Target, an anti-sigma regulatory factor (Ser/Thr protein kinase) from Alteribacillus: MKYDKCIVKKPQDYHAARKKIKNWLQPLQSDQQFFFEVAVNEALNNTVHHGRNEEEIYTSISFESDGTKIIVSIEDRGSGLTKEAETLYRQASEEVFKRTANTLKQSGRGLAIMKECSDNMILEENGRRVTLIKYI

Starting binder, a 116-residue nanobody: QVQLQESGGGLVQPGGSLRLSCAASGDTSGLIFQGWYRQSPGKQRELVATISRKGKTSHVYSVKGRFTISRENAKNAWYLQMNSLKPEDTGVYYCHALAASLPDSWGQGTQVTVSS

This is the structural model for those sequences.
Amino acid sequence: MKYDKCIVKKPQDYHAARKKIKNWLQPLQSDQQFFFEVAVNEALNNTVHHGRNEEEIYTSISFESDGTKIIVSIEDRGSGLTKEAETLYRQASEEVFKRTANTLKQSGRGLAIMKECSDNMILEENGRRVTLIKYI
Amino acid sequence: QVQLQESGGGLVQPGGSLRLSCAASGDTSGLIFQGWYRQSPGKQRELVATISRKGKTSHVYSVKGRFTISRENAKNAWYLQMNSLKPEDTGVYYCHALAASLPDSWGQGTQVTVSS
């Protein structure tokens, strides 16, 4: 069982995260790697909120493999989970679901991409954690 | 970049049939979805049918049972067989491709007119 984790706290961290993603997916055949990488990157992009203060970005990416499959989990747990809650509150708290629903409605295309480009997709924490699975 | 070209549109009487073809050129290896949209005058472009890279097809309710999307991967082409055409099916039909990490690709459109 192999495990690794990385954290995106600033926009600059995305390059390193995408490189680590690509390296972790190396055991896949090239076409499988290409499409699963698309799914993972789409999930990563969906945890980034436009208009957010960049100091409040906190995305956790975990990697796990038992040699038969690769599991990538992406969770938005900003370092200001309190600040994220405060930001959501300032944005009229009940509107968070409307924005999330609008984001899901506008990004329903993103969910379709993730499903089509992975073997399994699990949504948890009211959509804040996406787990993607690809069998080797 | 993928380029798309439609063919097969035209004028047909109600109850008639047409087969639309979409030919794709360029690097098609990253396509995730292929499909057909249509636009009637004064209306927004609307989905008609899709086919996924895994082969799953979907058709909007108004055309289900009458239209069939299909694909020939060897020719980089997909098709829309349109049977039992109605005046309401009149519009410009666009083929569409969704590729990973690229903007959507659209054809220029082909006119389908079902005259009553």

The site was largely helical, with the target's hydrophobic Phe35, Val38, Ala112, Ile113 and Cys117 lying alongside its charged Arg109 and Glu116. All three of the nanobody's binding loops, CDR1 to CDR3, reached this surface. Residues are numbered sequentially along each chain, not by an antibody scheme. Every structure and binding effect described here was predicted by computation rather than measured. Each design was compared with the reference, meaning the best design up to that point.

## Design 1: Leu31→Val, Ser52→Trp and Asp104→Ile

Binding was evaluated for Leu31→Val, Ser52→Trp and Asp104→Ile, which together greatly hurt it in the prediction. No reliable pose emerged. In the starting binder, Leu31 had only grazed target Phe35, but Ser52 had hydrogen-bonded to target Glu116 and Asp104 had formed a salt bridge with target Arg109. Replacing those two polar partners was the likely cost, although the mutations were not separated.

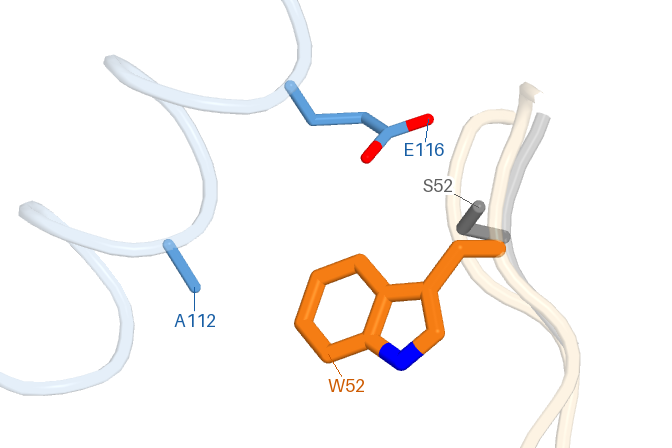
Ser52→Trp, laid onto the reference pose, with the old side chain in gray, the new in orange, and target Ala112 and Glu116 in blue. Here and below, any dashes link polar atoms that lie close in one sampled model; the text counts only contacts that most of the models share.

## Design 2: Ala100→Tyr

Upon Ala100→Tyr in CDR3, the complex was predicted to form about as readily as before. Alanine had rested against target Val38. Tyrosine kept that contact, reached target Glu42 and Ile113, and hydrogen-bonded to target Asn45. Meanwhile, binder Arg53 and Lys54 each lost a hydrogen bond to Glu116, which may have cancelled the gains. The starting binder remained the reference.

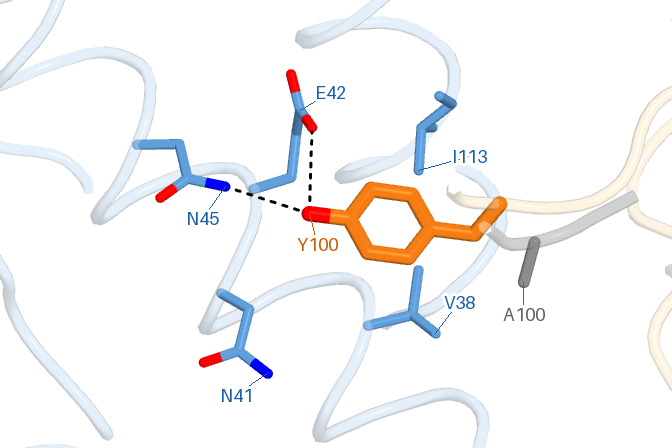
Ala100→Tyr near target Val38, Glu42, Asn45 and Ile113, with the old binder laid onto the new pose.

## Design 3: Ala100→Gly

Due to Ala100→Gly, the modelled interaction was reinforced. Glycine hardly reached target Val38, where alanine had packed, so the contacts did not explain the gain. Simple crowding seemed unlikely, since tyrosine had been tolerated; glycine's backbone freedom may instead have let CDR3 settle more comfortably. This design became the reference.

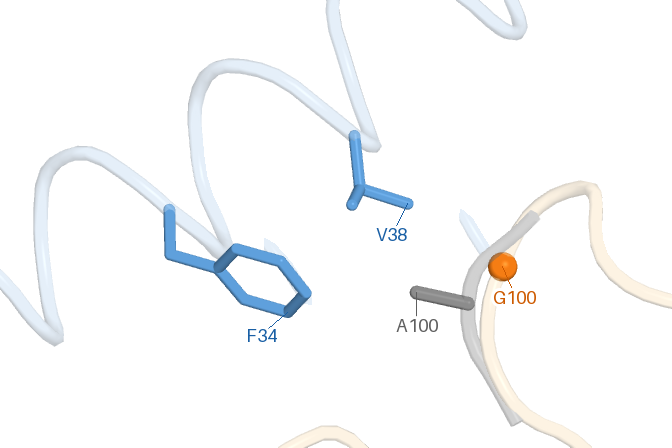
Ala100→Gly beside target Phe34 and Val38.

## Design 4: Phe33→Tyr

The binder carrying Phe33→Tyr fell far short of the reference in predicted binding. It could not be placed on the target with confidence. Phe33, in CDR1, had lain against target Ala112, Ile113 and Glu116. Tyrosine adds only a hydroxyl, suggesting that this spot lacked either the room or a hydrogen-bond partner for it.

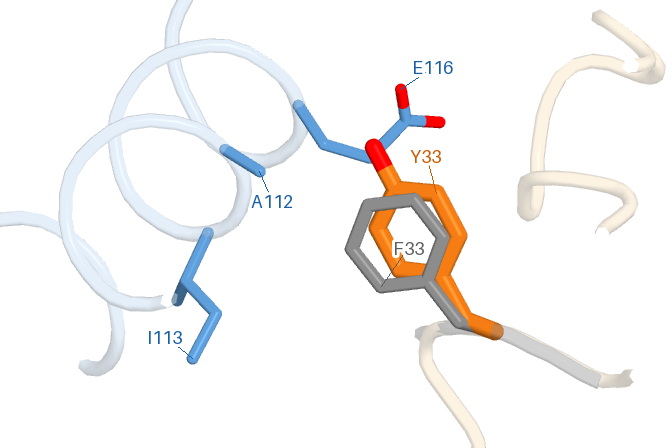
Phe33→Tyr, laid onto the reference pose, with target Ala112, Ile113 and Glu116.

## Design 5: Ser29→Ala, Ile32→Thr and Ser52→Gly

Ser29→Ala, Ile32→Thr and Ser52→Gly together left the computed affinity much lower. The pose became uncertain. Binder Ser29 had merely brushed target Phe35, whereas Ile32 had packed against target Phe35, Glu116 and Cys117. Threonine would bring a hydroxyl into that mostly nonpolar patch, and glycine at 52 lacks the hydroxyl that suited Glu116. Either could have been responsible.

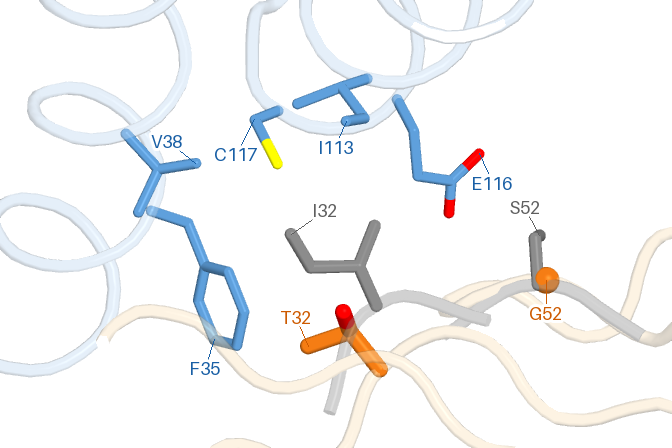
Ile32→Thr and Ser52→Gly, laid onto the reference pose, near target Phe35, Glu116 and Cys117.

## Design 6: Arg53→Ile

Evaluated alone, Arg53→Ile in CDR2 severely hurt predicted binding. No convincing complex was found. Arginine had leaned on target Phe35 and Glu116 while its backbone hydrogen-bonded to Glu116. Isoleucine is shorter, uncharged and branched near the backbone, so it may have lacked both the reach and the attraction to the glutamate.

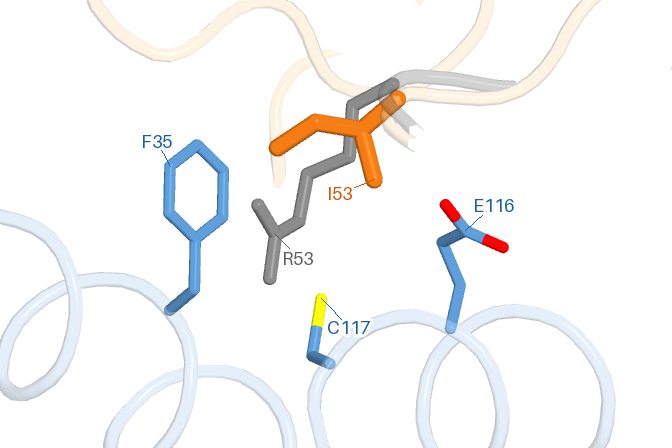
Arg53→Ile, laid onto the reference pose, with target Phe35, Glu116 and Cys117.

## Design 7: Arg53→Lys

Upon Arg53→Lys, the complex was expected to form less readily. Lysine retained the packing against target Phe35 and Glu116 and the backbone hydrogen bond, so no missing contact accounted for the decline. It fared better than isoleucine, consistent with length and charge mattering. Arginine's flat guanidinium group may additionally have suited the aromatic ring.

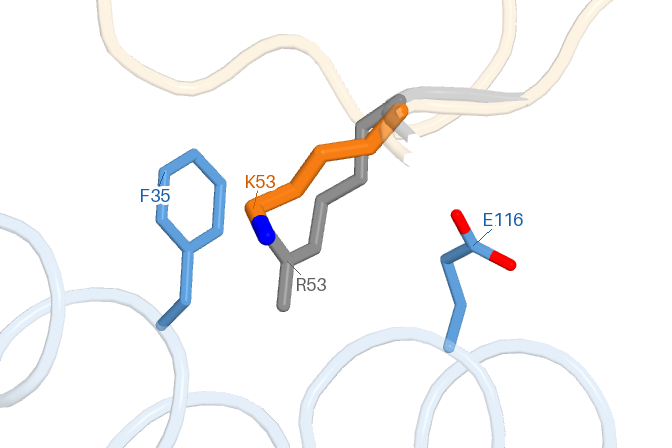
Arg53→Lys beside target Phe35 and Glu116, with the old binder laid onto the new pose.

## Design 8: Ser52→Arg

Due to Ser52→Arg, the predicted interaction was badly undermined. Serine's hydrogen bond and packing with target Glu116 gave way to a model with no dependable pose. Although arginine complements glutamate in charge, it was probably too large for a position so close to the target.

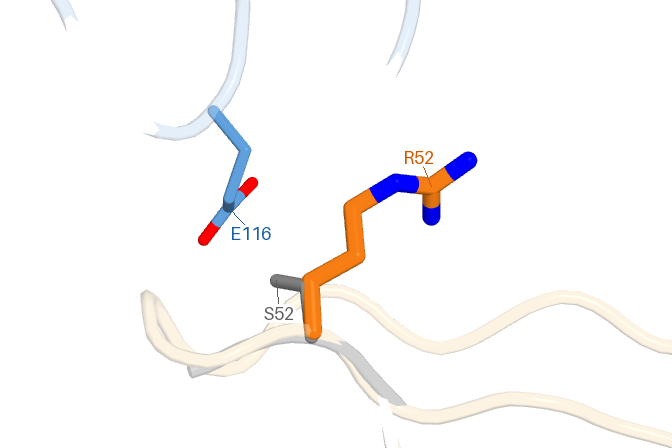
Ser52→Arg, laid onto the reference pose, with target Glu116.

## Design 9: Ser52→Asp

The binder carrying Ser52→Asp greatly underperformed the reference in modelled binding. Its placement was again unresolved. Aspartate is fairly small, but it would replace a hydrogen-bond donor with a negative charge beside target Glu116. Repulsion was a plausible explanation.

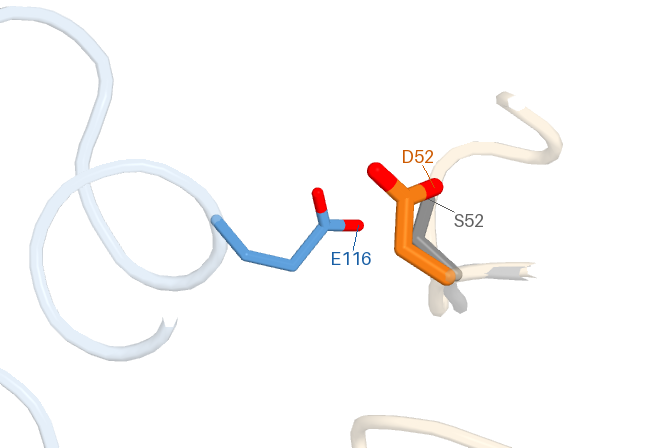
Ser52→Asp, laid onto the reference pose, with target Glu116.

## Design 10: Ser29→Leu

Ser29→Leu appeared, in the prediction, to leave affinity lower. Like serine, leucine only skimmed target Phe35, and the differences arose elsewhere. Binder Phe33 and Leu47 gained contacts with target Phe97 and Lys98 respectively, and binder Lys54 bonded to the backbone of target Lys115. However, Glu116 lost its packing with binder Ile32 and its hydrogen bonds from the backbones of Arg53 and Lys54. That looser hold may have outweighed the additions.

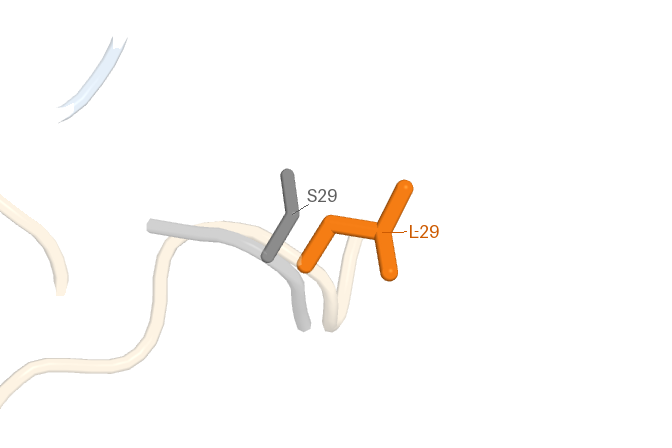
Ser29→Leu, with the old binder laid onto the new pose and no target residue close enough to draw.

## Design 11: Ile32→Val

Binding was evaluated for Ile32→Val, which was predicted to hurt it. Valine touched the same target residues as isoleucine: Phe35, Glu116 and Cys117. The contacts therefore offered no explanation, though a side chain one carbon smaller may have filled the space less completely.

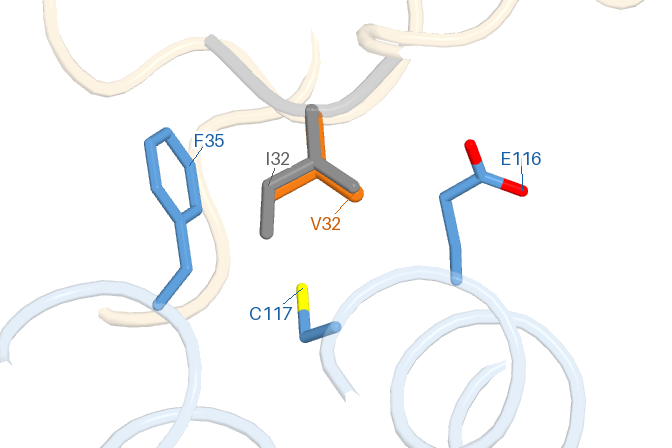
Ile32→Val near target Phe35, Glu116 and Cys117, with the old binder laid onto the new pose.

## Design 12: Asp104→Thr

Upon Asp104→Thr in CDR3, the modelled complex formed far less readily. No trustworthy pose remained. Threonine is polar but neutral and cannot reproduce aspartate's salt bridge with target Arg109, suggesting that this charge pair helped anchor the binder.

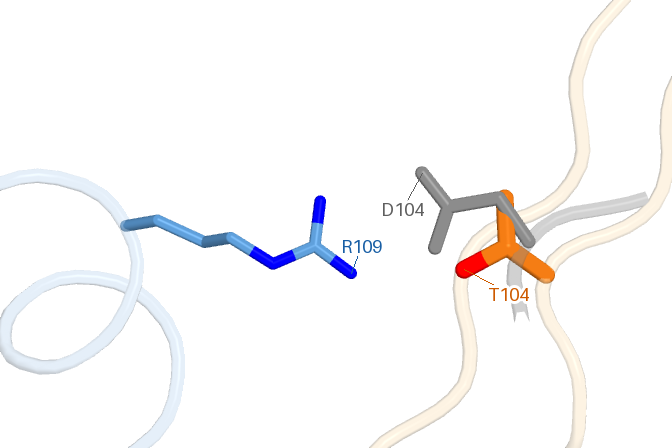
Asp104→Thr, laid onto the reference pose, with target Arg109.

## Design 13: Ser58→Asp

Due to Ser58→Asp in CDR2, the computed interaction was strengthened. Serine had made no consistent target contact, whereas aspartate hydrogen-bonded to the backbone of target Thr100 and Ala101. The pose shifted, bringing binder Phe33 against target Thr100 and Leu104, and binder Leu47 against target Ala101. A carboxylate readily accepts bonds from backbone amides and may have helped engage this target loop. Asp58 joined Gly100 in the reference.

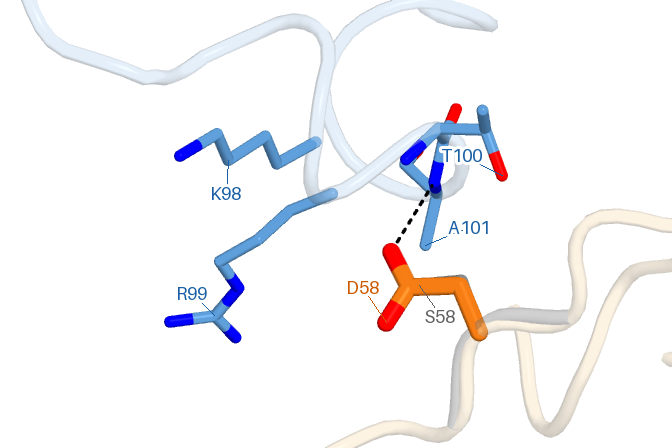
Ser58→Asp beside target Lys98, Arg99, Thr100 and Ala101, with the old binder laid onto the new pose.

## Design 14: Ser29→Trp, Gly30→Arg and Ser101→Tyr

The binder carrying Ser29→Trp, Gly30→Arg and Ser101→Tyr outperformed the reference in predicted binding. The original small residues had made glancing contact at most. Trp29 and Arg30 in CDR1 and Tyr101 in CDR3 all packed against target Phe34, and the tyrosine also met target Val38 and hydrogen-bonded to target Asn41.

The pose moved again, costing binder Phe33 its contact with target Thr100 and Asp58 its bond to target Ala101. Covering the hydrophobic Phe34 probably more than compensated, though no single mutation could be credited. All three were carried forward.

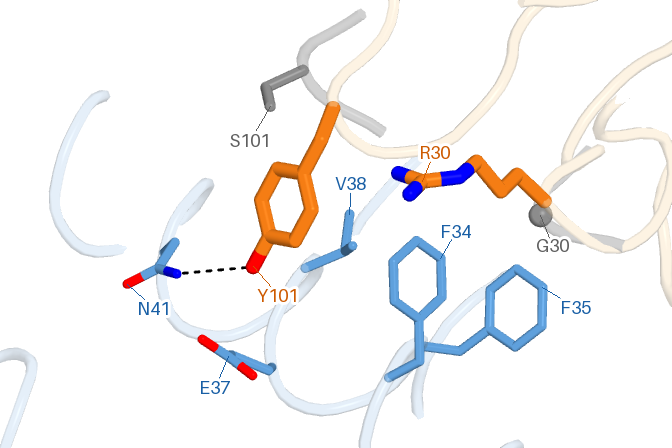
Ser101→Tyr and Gly30→Arg near target Phe34, Val38 and Asn41, with the old binder laid onto the new pose.

## Design 15: Ile32→Phe

Ile32→Phe left the expected affinity far lower. Phenylalanine kept the contacts with target Phe35 and Cys117 and added Ile113, but the binder shifted. Its Phe33, Ser52 and Leu98 lost packing against target Ala112, Glu116 and Ile113 respectively, and its Arg53 approached the likewise positive target Lys134. The larger ring may have wedged its neighbours out of place. The mutation was not kept.

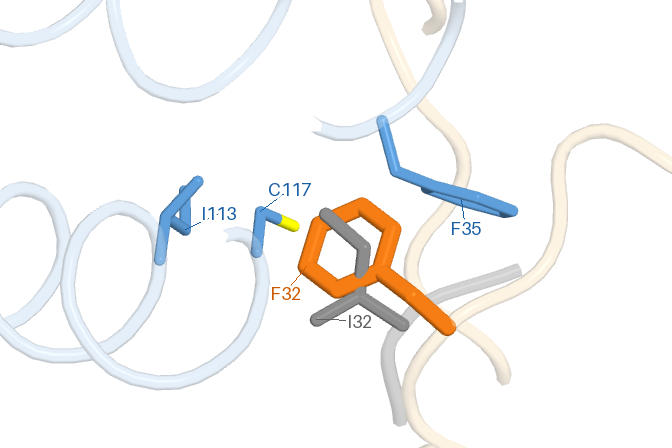
Ile32→Phe near target Phe35, Ile113 and Cys117, with the old binder laid onto the new pose.

## The resulting binder

Design 14 was the best overall, with predicted binding far better than the starting binder's and a confidently modelled interface. It carried Ser29→Trp, Gly30→Arg, Ser58→Asp, Ala100→Gly and Ser101→Tyr.

Final sequence: QVQLQESGGGLVQPGGSLRLSCAASGDTWRLIFQGWYRQSPGKQRELVATISRKGKTDHVYSVKGRFTISRENAKNAWYLQMNSLKPEDTGVYYCHALAGYLPDSWGQGTQVTVSS

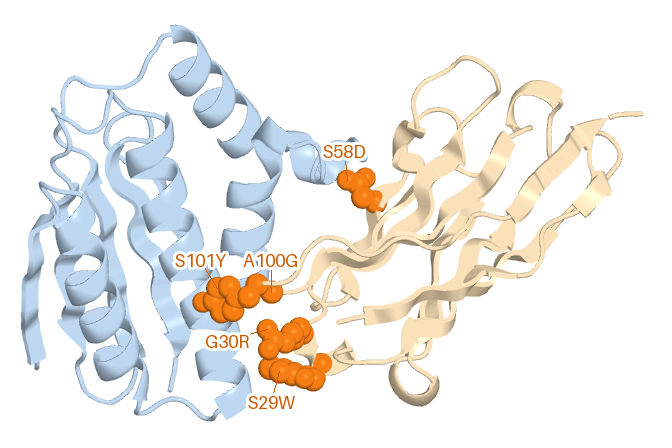
The whole final complex, with the target in pale blue, the binder in pale orange and the side chains that differ from the start as orange spheres.

## What the predictions favored

The predictions favored polar anchors on target Glu116 and Arg109. Glu116 was held by the binder's small, hydroxyl-bearing Ser52 and by Lys54, while Arg109 was paired with the negative Asp104. The hydrophobic surface suited isoleucine at binder position 32, against Phe35 and Cys117, and phenylalanine at 33, against Ala112. Arginine was preferred at 53, beside Phe35. Binder Leu98 covered Arg109 and Ile113, but neither it nor Lys54 was varied.

Predicted gains came from positions that had contributed little: glycine at 100, aspartate at 58, and, as a group, large side chains at 29, 30 and 101 around target Phe34. Asp58 helped when introduced, although its bonds were not among the final design's steady contacts.

The predictions argued against arginine or aspartate at 52, a smaller or larger residue at 32, a ring hydroxyl at 33, lysine or isoleucine at 53, leucine alone at 29, and loss of the charge at 104. They favored extending the interface at its edges while preserving the close fit at its centre.